Side-chain changes in a nanobody against 5-carboxymethyl-2-hydroxymuconate Delta-isomerase

Target isomerase sequence: MPHLVILYTGQLDAETNMKVLCRDLADAMLTVVDEAGKQVFPTGGTRVLAYPAPHYAVADGGTAGRKAAQFDNNPHGGSEDYAFVYLNVRMGKGRSDATQKRAGDTLVEVTQKHFADLFAKRHIGITLQIDVGPEVFDNKHSNIHPLFASL

Starting nanobody sequence: QVQLVESGGGSVQAGGSLRLSCAASGNTSKILVMGWFRQAPGKEREGVAALLTINGGTYYADSVKGRFTVSLDNAKNTVYLQMNSLKPEDTALYYCAAGNSLRGLLVLSEEVYSYWGQGTQVTVSA

This is the structural model for those sequences.
Amino acid sequence: MPHLVILYTGQLDAETNMKVLCRDLADAMLTVVDEAGKQVFPTGGTRVLAYPAPHYAVADGGTAGRKAAQFDNNPHGGSEDYAFVYLNVRMGKGRSDATQKRAGDTLVEVTQKHFADLFAKRHIGITLQIDVGPEVFDNKHSNIHPLFASL
Amino acid sequence: QVQLVESGGGSVQAGGSLRLSCAASGNTSKILVMGWFRQAPGKEREGVAALLTINGGTYYADSVKGRFTVSLDNAKNTVYLQMNSLKPEDTALYYCAAGNSLRGLLVLSEEVYSYWGQGTQVTVSA
Repeated sequence: MPHLVILYTGQLDAETNMKVLCRDLADAMLTVVDEAGKQVFPTGGTRVLAYPAPHYAVADGGTAGRKAAQFDNNPHGGSEDYAFVYLNVRMGKGRSDATQKRAGDTLVEVTQKHFADLFAKRHIGITLQIDVGPEVFDNKHSNIHPLFASL
Repeated sequence: QVQLVESGGGSVQAGGSLRLSCAASGNTSKILVMGWFRQAPGKEREGVAALLTINGGTYYADSVKGRFTVSLDNAKNTVYLQMNSLKPEDTALYYCAAGNSLRGLLVLSEEVYSYWGQGTQVTVSA
């Protein structure tokens, strides 16, 4: 069942609106189609869940970033830790390499546009990955999916 | 801050074609969607077409499907609306709009859009 999970350093909740990112990513997933024009991520199964880490450590903890900020003449540079965002998409088997790349490129574009202002103002890492793997077991019990069965 | 400037409006007889242009400038880095709206005299403004900047996906109002085509030139930050087989009912002031959010894929609703052009008139005579 395809879904997107976001793990991120929790200070970002004060710096950006993760609810907006989740909505935009879910909507973008619904726009992804395969070579036949068929929807890749079923509407009733599409979900984006974001999880802030209240405790985190990224790289050297900010030392190199504080040094680099001295060259930017940035008054906020001396207080930065790093931020990090990890996005993981679970995709079902049987999709072509081109379809997988189209899905990734679409979601990367939404993500990079969302963080564009922050990326210019602070040190932040963003990684998006798609995992494709066989399910050993898959059971769905949902009263959401039938809402979209007559598409 | 984003500025949108429409051009290409004019008068044409029914069955004719026009191509509208909308040049976007300013801080366009966060734009996820660009759309075309129209307002006929005495009517509410309605969504006509929209294009997602993230993957080129397009959406059309039922009244224009098959006749209108929206496209984007990324190098020029310009969105186009090719209007073919024009009808007198297409007479309206046409607006370009841009939005920073997809807002539930309501891309033909004004709620999605934060930036608006001043409009360009299209008049289709019988």

The site was a helical surface formed by target residues V20, R23, D24, D27, A28, L30, T31, T106, E109, V110, K113, H114, A116 and D117. Numbering is sequential along each chain rather than by an antibody scheme. All structures and binding outcomes were computed, and none was measured. Each step changed the incumbent, meaning the best design up to that point.

Step 1. Y59H was flagged as probably binding far more loosely than the incumbent, then the starting nanobody. Y59, in CDR2, had only grazed target T31, and with the smaller, more polar histidine the binder could not be placed reliably. So marginal a contact did not explain so large a loss.

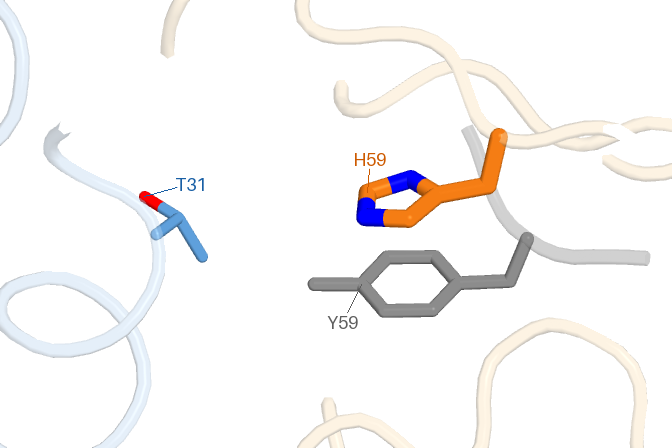
Y59H near target T31, with the old side chain in gray, the new one in orange and target residues in blue. Throughout, dashed lines are the polar contacts of just the one model drawn; a bond that most other predictions lack is treated as absent in the text.

Step 2. The affinity of the L52F/T53E variant was estimated to be far below the incumbent's. In CDR2, L52 had rested against target T31 and T53 had lain at the margin of target K113, but the variant had no dependable binding mode. The phenyl ring may have been too bulky, or the new charge poorly accommodated; the two effects could not be separated.

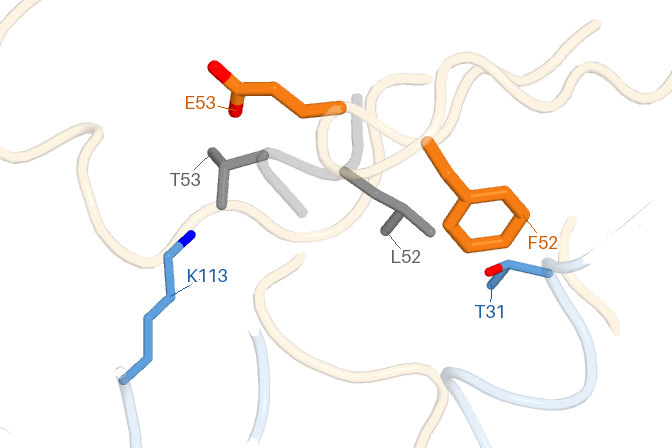
L52F and T53E with target T31 and K113.

Step 3. Carrying S29E and T53Y, the nanobody was predicted to be a weaker binder than the incumbent. E29, in CDR1, kept the backbone hydrogen bond that serine had made to target K113 but brought a carboxylate close to target D117. Y53 lost threonine's faint contact with K113. Repulsion between the acids was a plausible cause, although the tyrosine may have contributed.

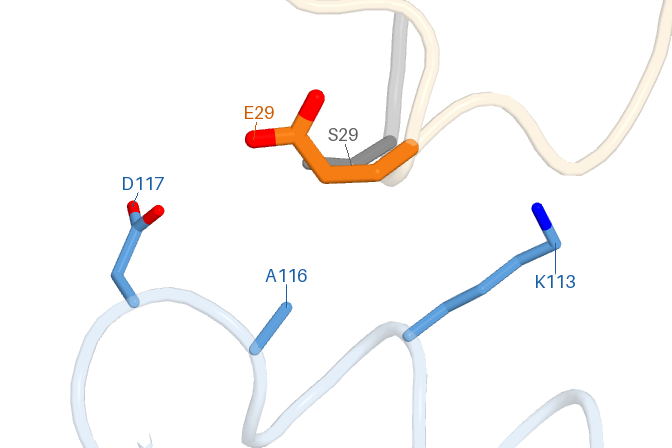
S29E with target K113, A116 and D117.

Step 4. Under Y59E, predicted binding was worse. Glutamate gave up the tyrosine's glancing contact with target T31 and formed no lasting replacement. Added negative charge may have been unwelcome near a site with several acids, but no specific repulsion was seen.

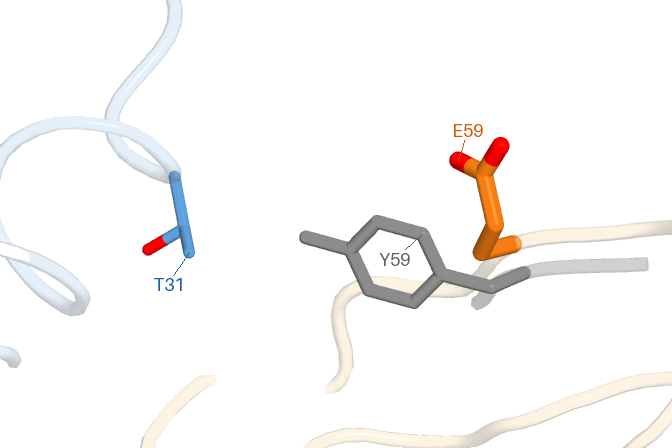
Y59E with target T31.

Step 5. S101Q was flagged as probably binding more tightly than the incumbent and was carried forward. In CDR3, serine's hydrogen bond to target D24 gave way to packing of the longer glutamine against target V20. Elsewhere, binder K30 gained contact with target H114, while binder S29 lost its backbone bond to K113. Covering a nonpolar side chain may have been worth more than the hydrogen bonds surrendered.

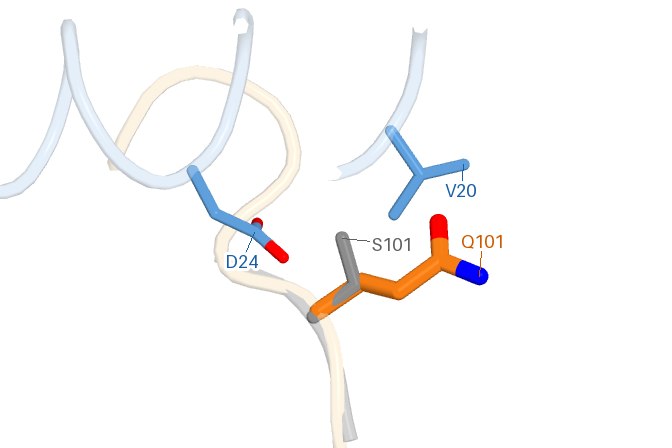
S101Q with target V20 and D24.

Step 6. The I54P variant's estimated affinity fell far short of the incumbent's. I54 had extended from CDR2 to nestle among target A28, T106, E109, V110 and K113, and with proline no convincing complex emerged. Proline has less reach and restricts the backbone, so it probably disrupted both this packing and the loop that presented it.

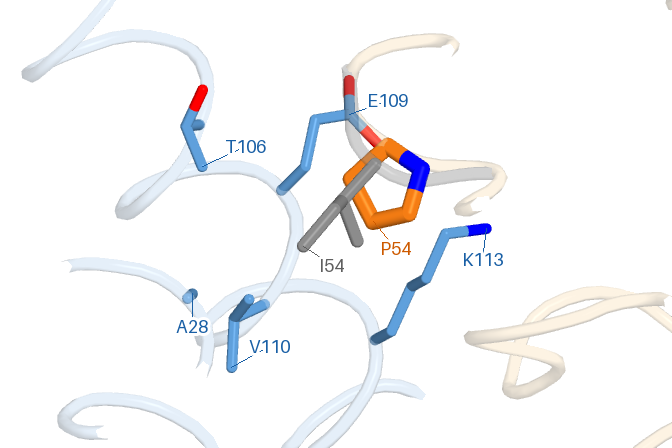
I54P laid onto the earlier design's pose, with target A28, T106, E109, V110 and K113.

Step 7. With N27Y and N55T, the nanobody was probably a much weaker binder than the incumbent. Binder N27, in CDR1, had just brushed target D117, whereas N55, in CDR2, had hydrogen-bonded to target T31 and leaned on target T106. The variant's placement was uncertain. A shorter, branched threonine might not reproduce the amide's bond, though neither change was tested alone.

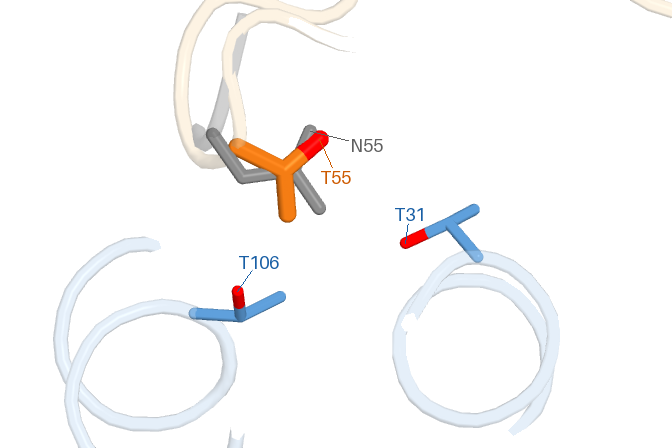
N55T laid onto the earlier design's pose, with target T31 and T106.

Step 8. Under L32W and T53D, computed binding was much worse. L32, in CDR1, had fitted against target D24 and K113, with binder T53 at the edge of K113, and the variant found no trustworthy orientation. Tryptophan may have overfilled the leucine's space. As in step 2, an acid at position 53 accompanied a larger hydrophobic residue, and either could have been responsible.

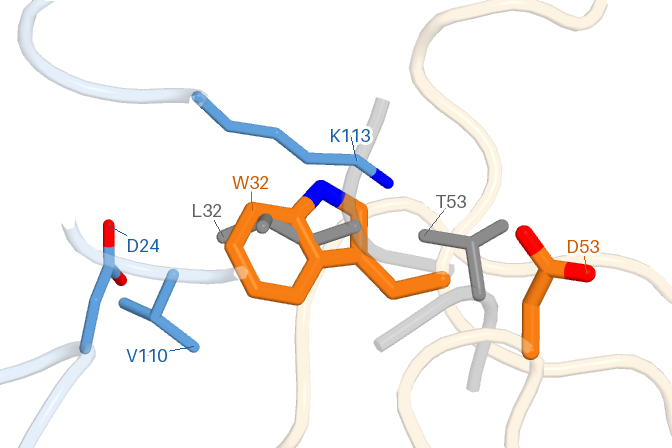
L32W and T53D with target D24, V110 and K113.

Step 9. G104N with V112T was flagged as probably binding more tightly, and the pair entered the incumbent. In CDR3, N104 kept glycine's backbone hydrogen bond to target D27 and added a hydrogen bond to target R23, for which an amide is a suitable partner. Binder position 112 made no persistent contact as valine or threonine. The new bond offered an explanation, but an indirect effect of T112 was not excluded.

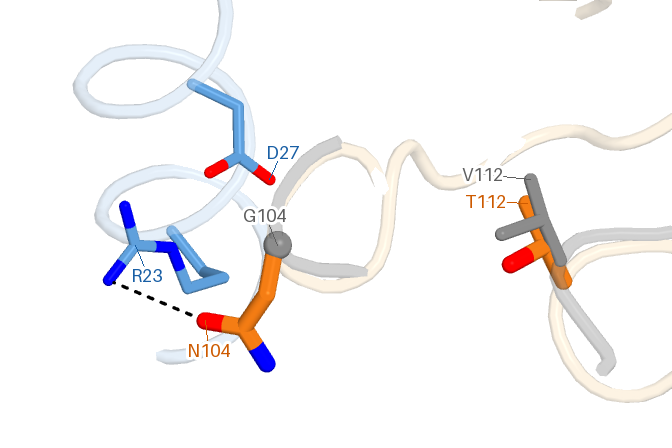
G104N and V112T with target R23 and D27.

Step 10. The Q101S/N104G variant's affinity was estimated to be far lower than the incumbent's. These reversions restored the serine's hydrogen bond to target D24 and preserved the backbone bond to D27, but removed the contacts with target V20 and R23. Because binder T112 remained, it apparently could not sustain the earlier gains without the two amides.

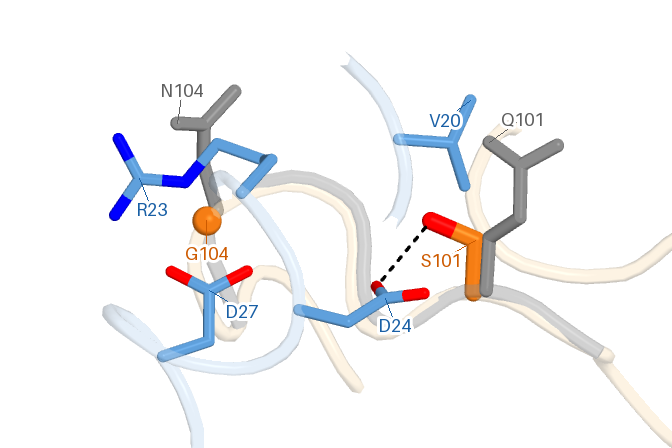
N104G and Q101S with target V20, R23, D24 and D27.

Step 11. Carrying L102P and L105I, the nanobody was expected to bind much more weakly than the incumbent. In CDR3, L102 had made a backbone hydrogen bond to target D24 and lain against D27, while L105 had covered target D27 and T31. The variant could not be positioned with any certainty. Proline lacks a backbone NH to donate, and isoleucine branches closer to the main chain than leucine, so either might have upset this fit.

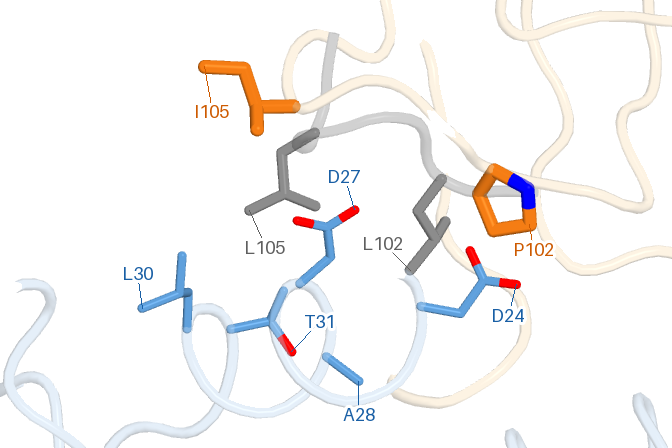
L105I and L102P laid onto the earlier design's pose, with target D24, D27, A28, L30 and T31.

Step 12. Under Y59T, predicted binding was essentially unaffected, and the incumbent kept its tyrosine. Threonine lost the light touch on target T31, suggesting that neither this contact nor the aromatic ring was needed. Histidine and glutamate had been tried in an earlier background, and the contacts did not reveal why they fared worse.

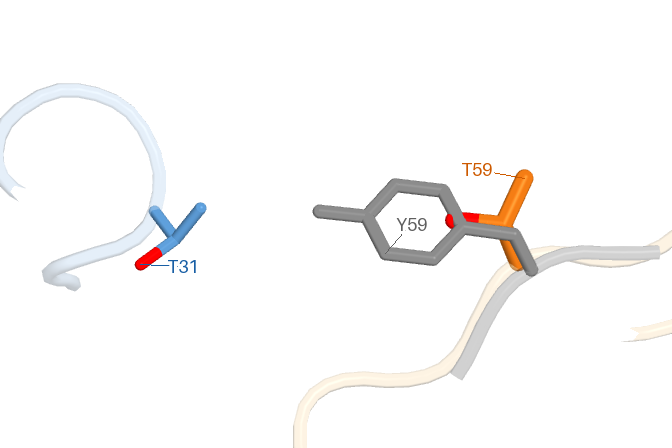
Y59T with target T31.

Step 13. N104D was flagged as probably binding far more loosely than the incumbent. The asparagine had bonded to target R23 and, through its backbone, to target D27, whereas the nearly identical shape of aspartate yielded no reliable complex. A salt bridge to R23 might have seemed possible, but repulsion from D27, which neither glycine nor asparagine would incur, probably dominated.

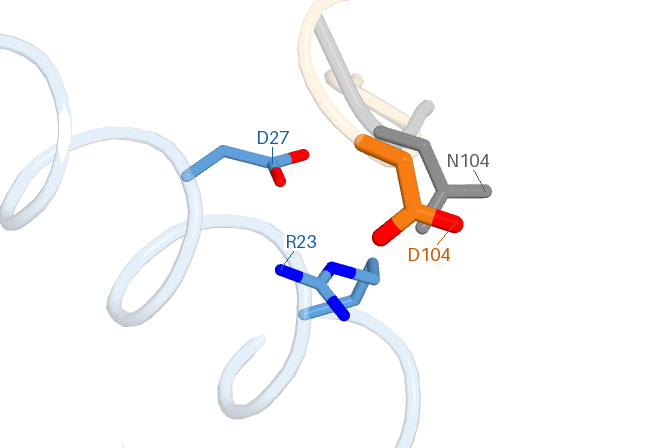
N104D laid onto the earlier design's pose, with target R23 and D27.

Step 14. The N100E/L106R variant's affinity was estimated to exceed the incumbent's, and both CDR3 changes were kept. Binder position 100 only skimmed target D24 before and after, and binder position 106 held no consistent contact as leucine or arginine. The contacts therefore did not account for the gain, which could not be assigned to either change.

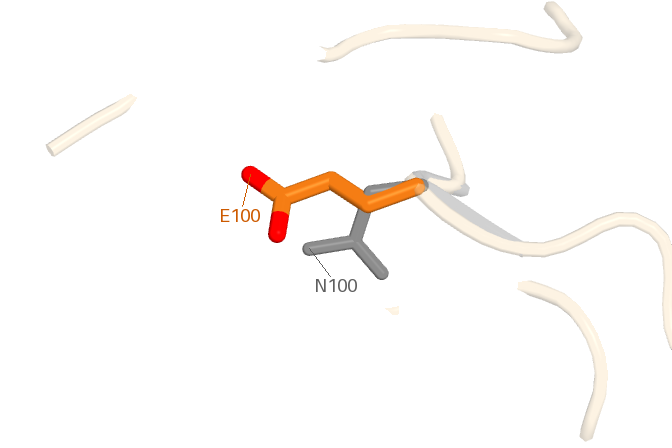
N100E, with no target residue close enough to be drawn.

Step 15. With S29N and Q101L, the nanobody was predicted to be a far weaker binder than the incumbent. Binder position 29 stayed on the fringe of target K113, A116 and D117. L101 made only faint contact with target V20 and D24, where glutamine had packed against V20. Binder L102 gained contact with target A28, but binder N27 lost a hydrogen bond it had by then formed to D117. Greater hydrophobicity at position 101 thus did not ensure better packing, though S29N may have shared in the loss.

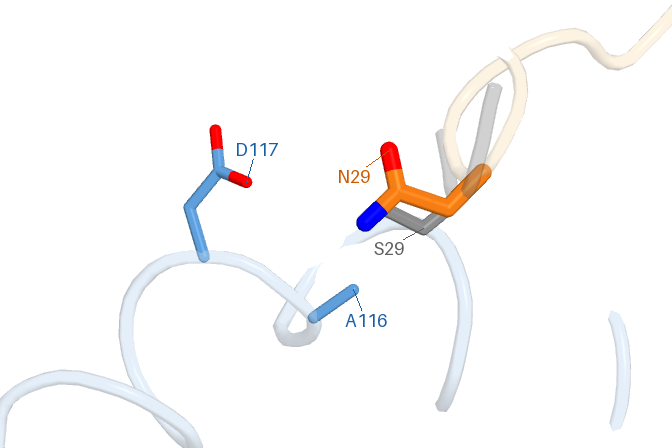
S29N with target A116 and D117.

Step 16. Under N104G and L105G, modelled binding was much worse. In this incumbent, N104 retained only its backbone bond to target D27, and L105 lay across target D27 and T31. No well-defined complex remained. Adjacent glycines removed the leucine's packing surface and probably made CDR3 more flexible.

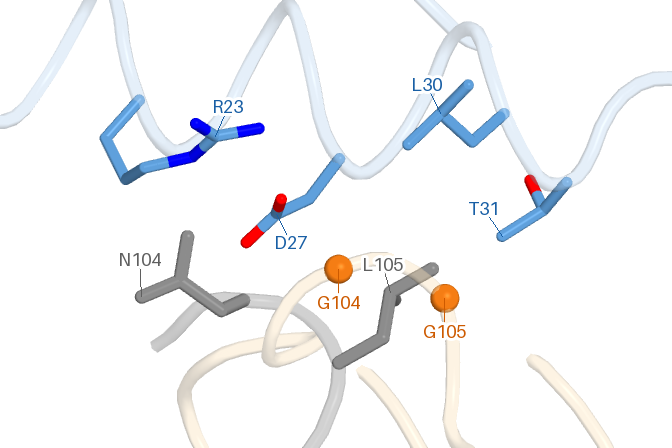
L105G and N104G with target R23, D27, L30 and T31.

Step 17. R103K with L105G was flagged as probably binding far more loosely than the incumbent. Binder R103 had been peripheral to target D24 and D27, and lysine preserved its charge, yet the variant's orientation was unresolved. Loss of the L105 side chain from target D27 and T31, shared with step 16, was the likelier cause, although it was never isolated.

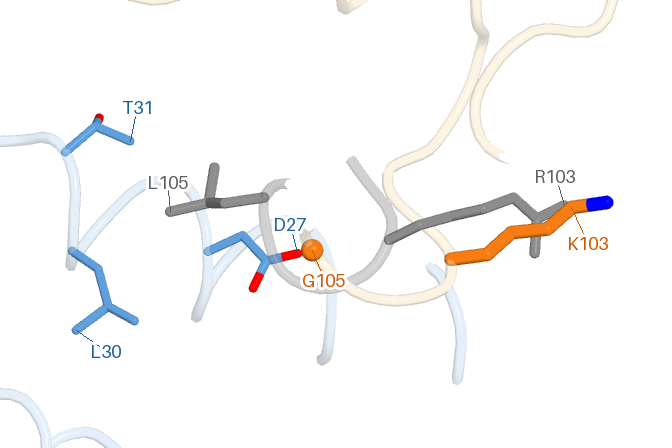
L105G and R103K laid onto the earlier design's pose, with target D27, L30 and T31.

Step 18. The Q101M/N104T variant's estimated affinity was far below the incumbent's. Q101 had sat against target V20 and N104 had made its backbone bond to target D27, but the variant gave no credible binding arrangement. Methionine removed a polar tip, and branched threonine may have strained the backbone at a position that had accepted glycine and asparagine. Their individual effects were unknown.

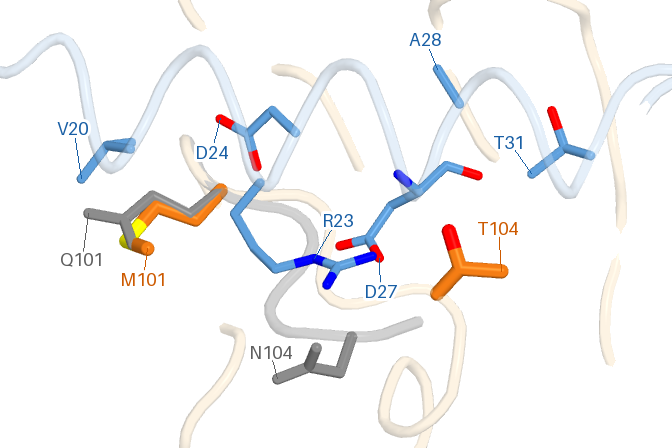
N104T and Q101M laid onto the earlier design's pose, with target V20, R23, D24, D27, A28 and T31.

The best design overall came from step 14 and carried N100E, S101Q, G104N, L106R and V112T, all in CDR3. It was predicted to bind far better than the starting nanobody, with a confidently modelled interface.

Final nanobody sequence: QVQLVESGGGSVQAGGSLRLSCAASGNTSKILVMGWFRQAPGKEREGVAALLTINGGTYYADSVKGRFTVSLDNAKNTVYLQMNSLKPEDTALYYCAAGEQLRNLRVLSEETYSYWGQGTQVTVSA

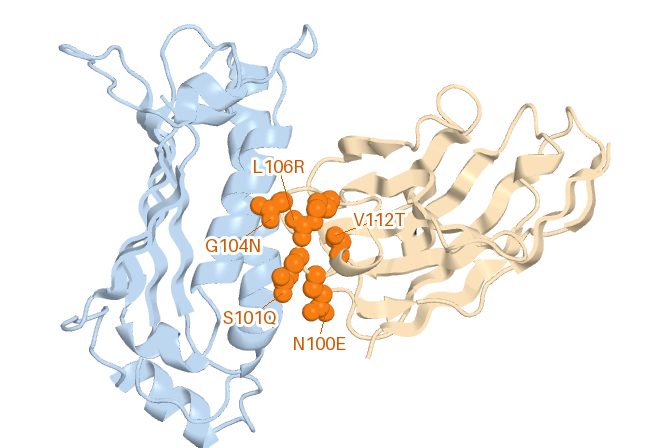
The final complex, with the target in pale blue, the binder in pale orange and side chains that differ from the start as orange spheres.

The predictions favored medium-sized aliphatic side chains at the core of the interface: binder I54 among target A28, T106, E109, V110 and K113, L32 against D24 and K113, L52 against T31, L102 against D27, and L105 against D27 and T31. Around these, they favored neutral amides, with binder Q101 on target V20, N55 bonded to T31, N27 bonded to D117, and N104 beside D27, although its bond to R23 did not persist. Binder K30 supplied a salt bridge to target D117, and the backbone at positions 102 and 104 bonded to target D24 and D27. Of these side chains, only I54, Q101 and N104 were examined by single changes.

The predictions disfavored proline at binder position 54 and an acid at 104. Paired changes also argued, less directly, against an acid at 29 or 53, large aromatics at 32 or 52, proline at 102 and glycine at 105. Charge appeared to matter locally, since E100 was accepted together with R106 at the periphery, whereas the close contacts with the target's aspartates were best left to backbone groups, neutral side chains and lysine.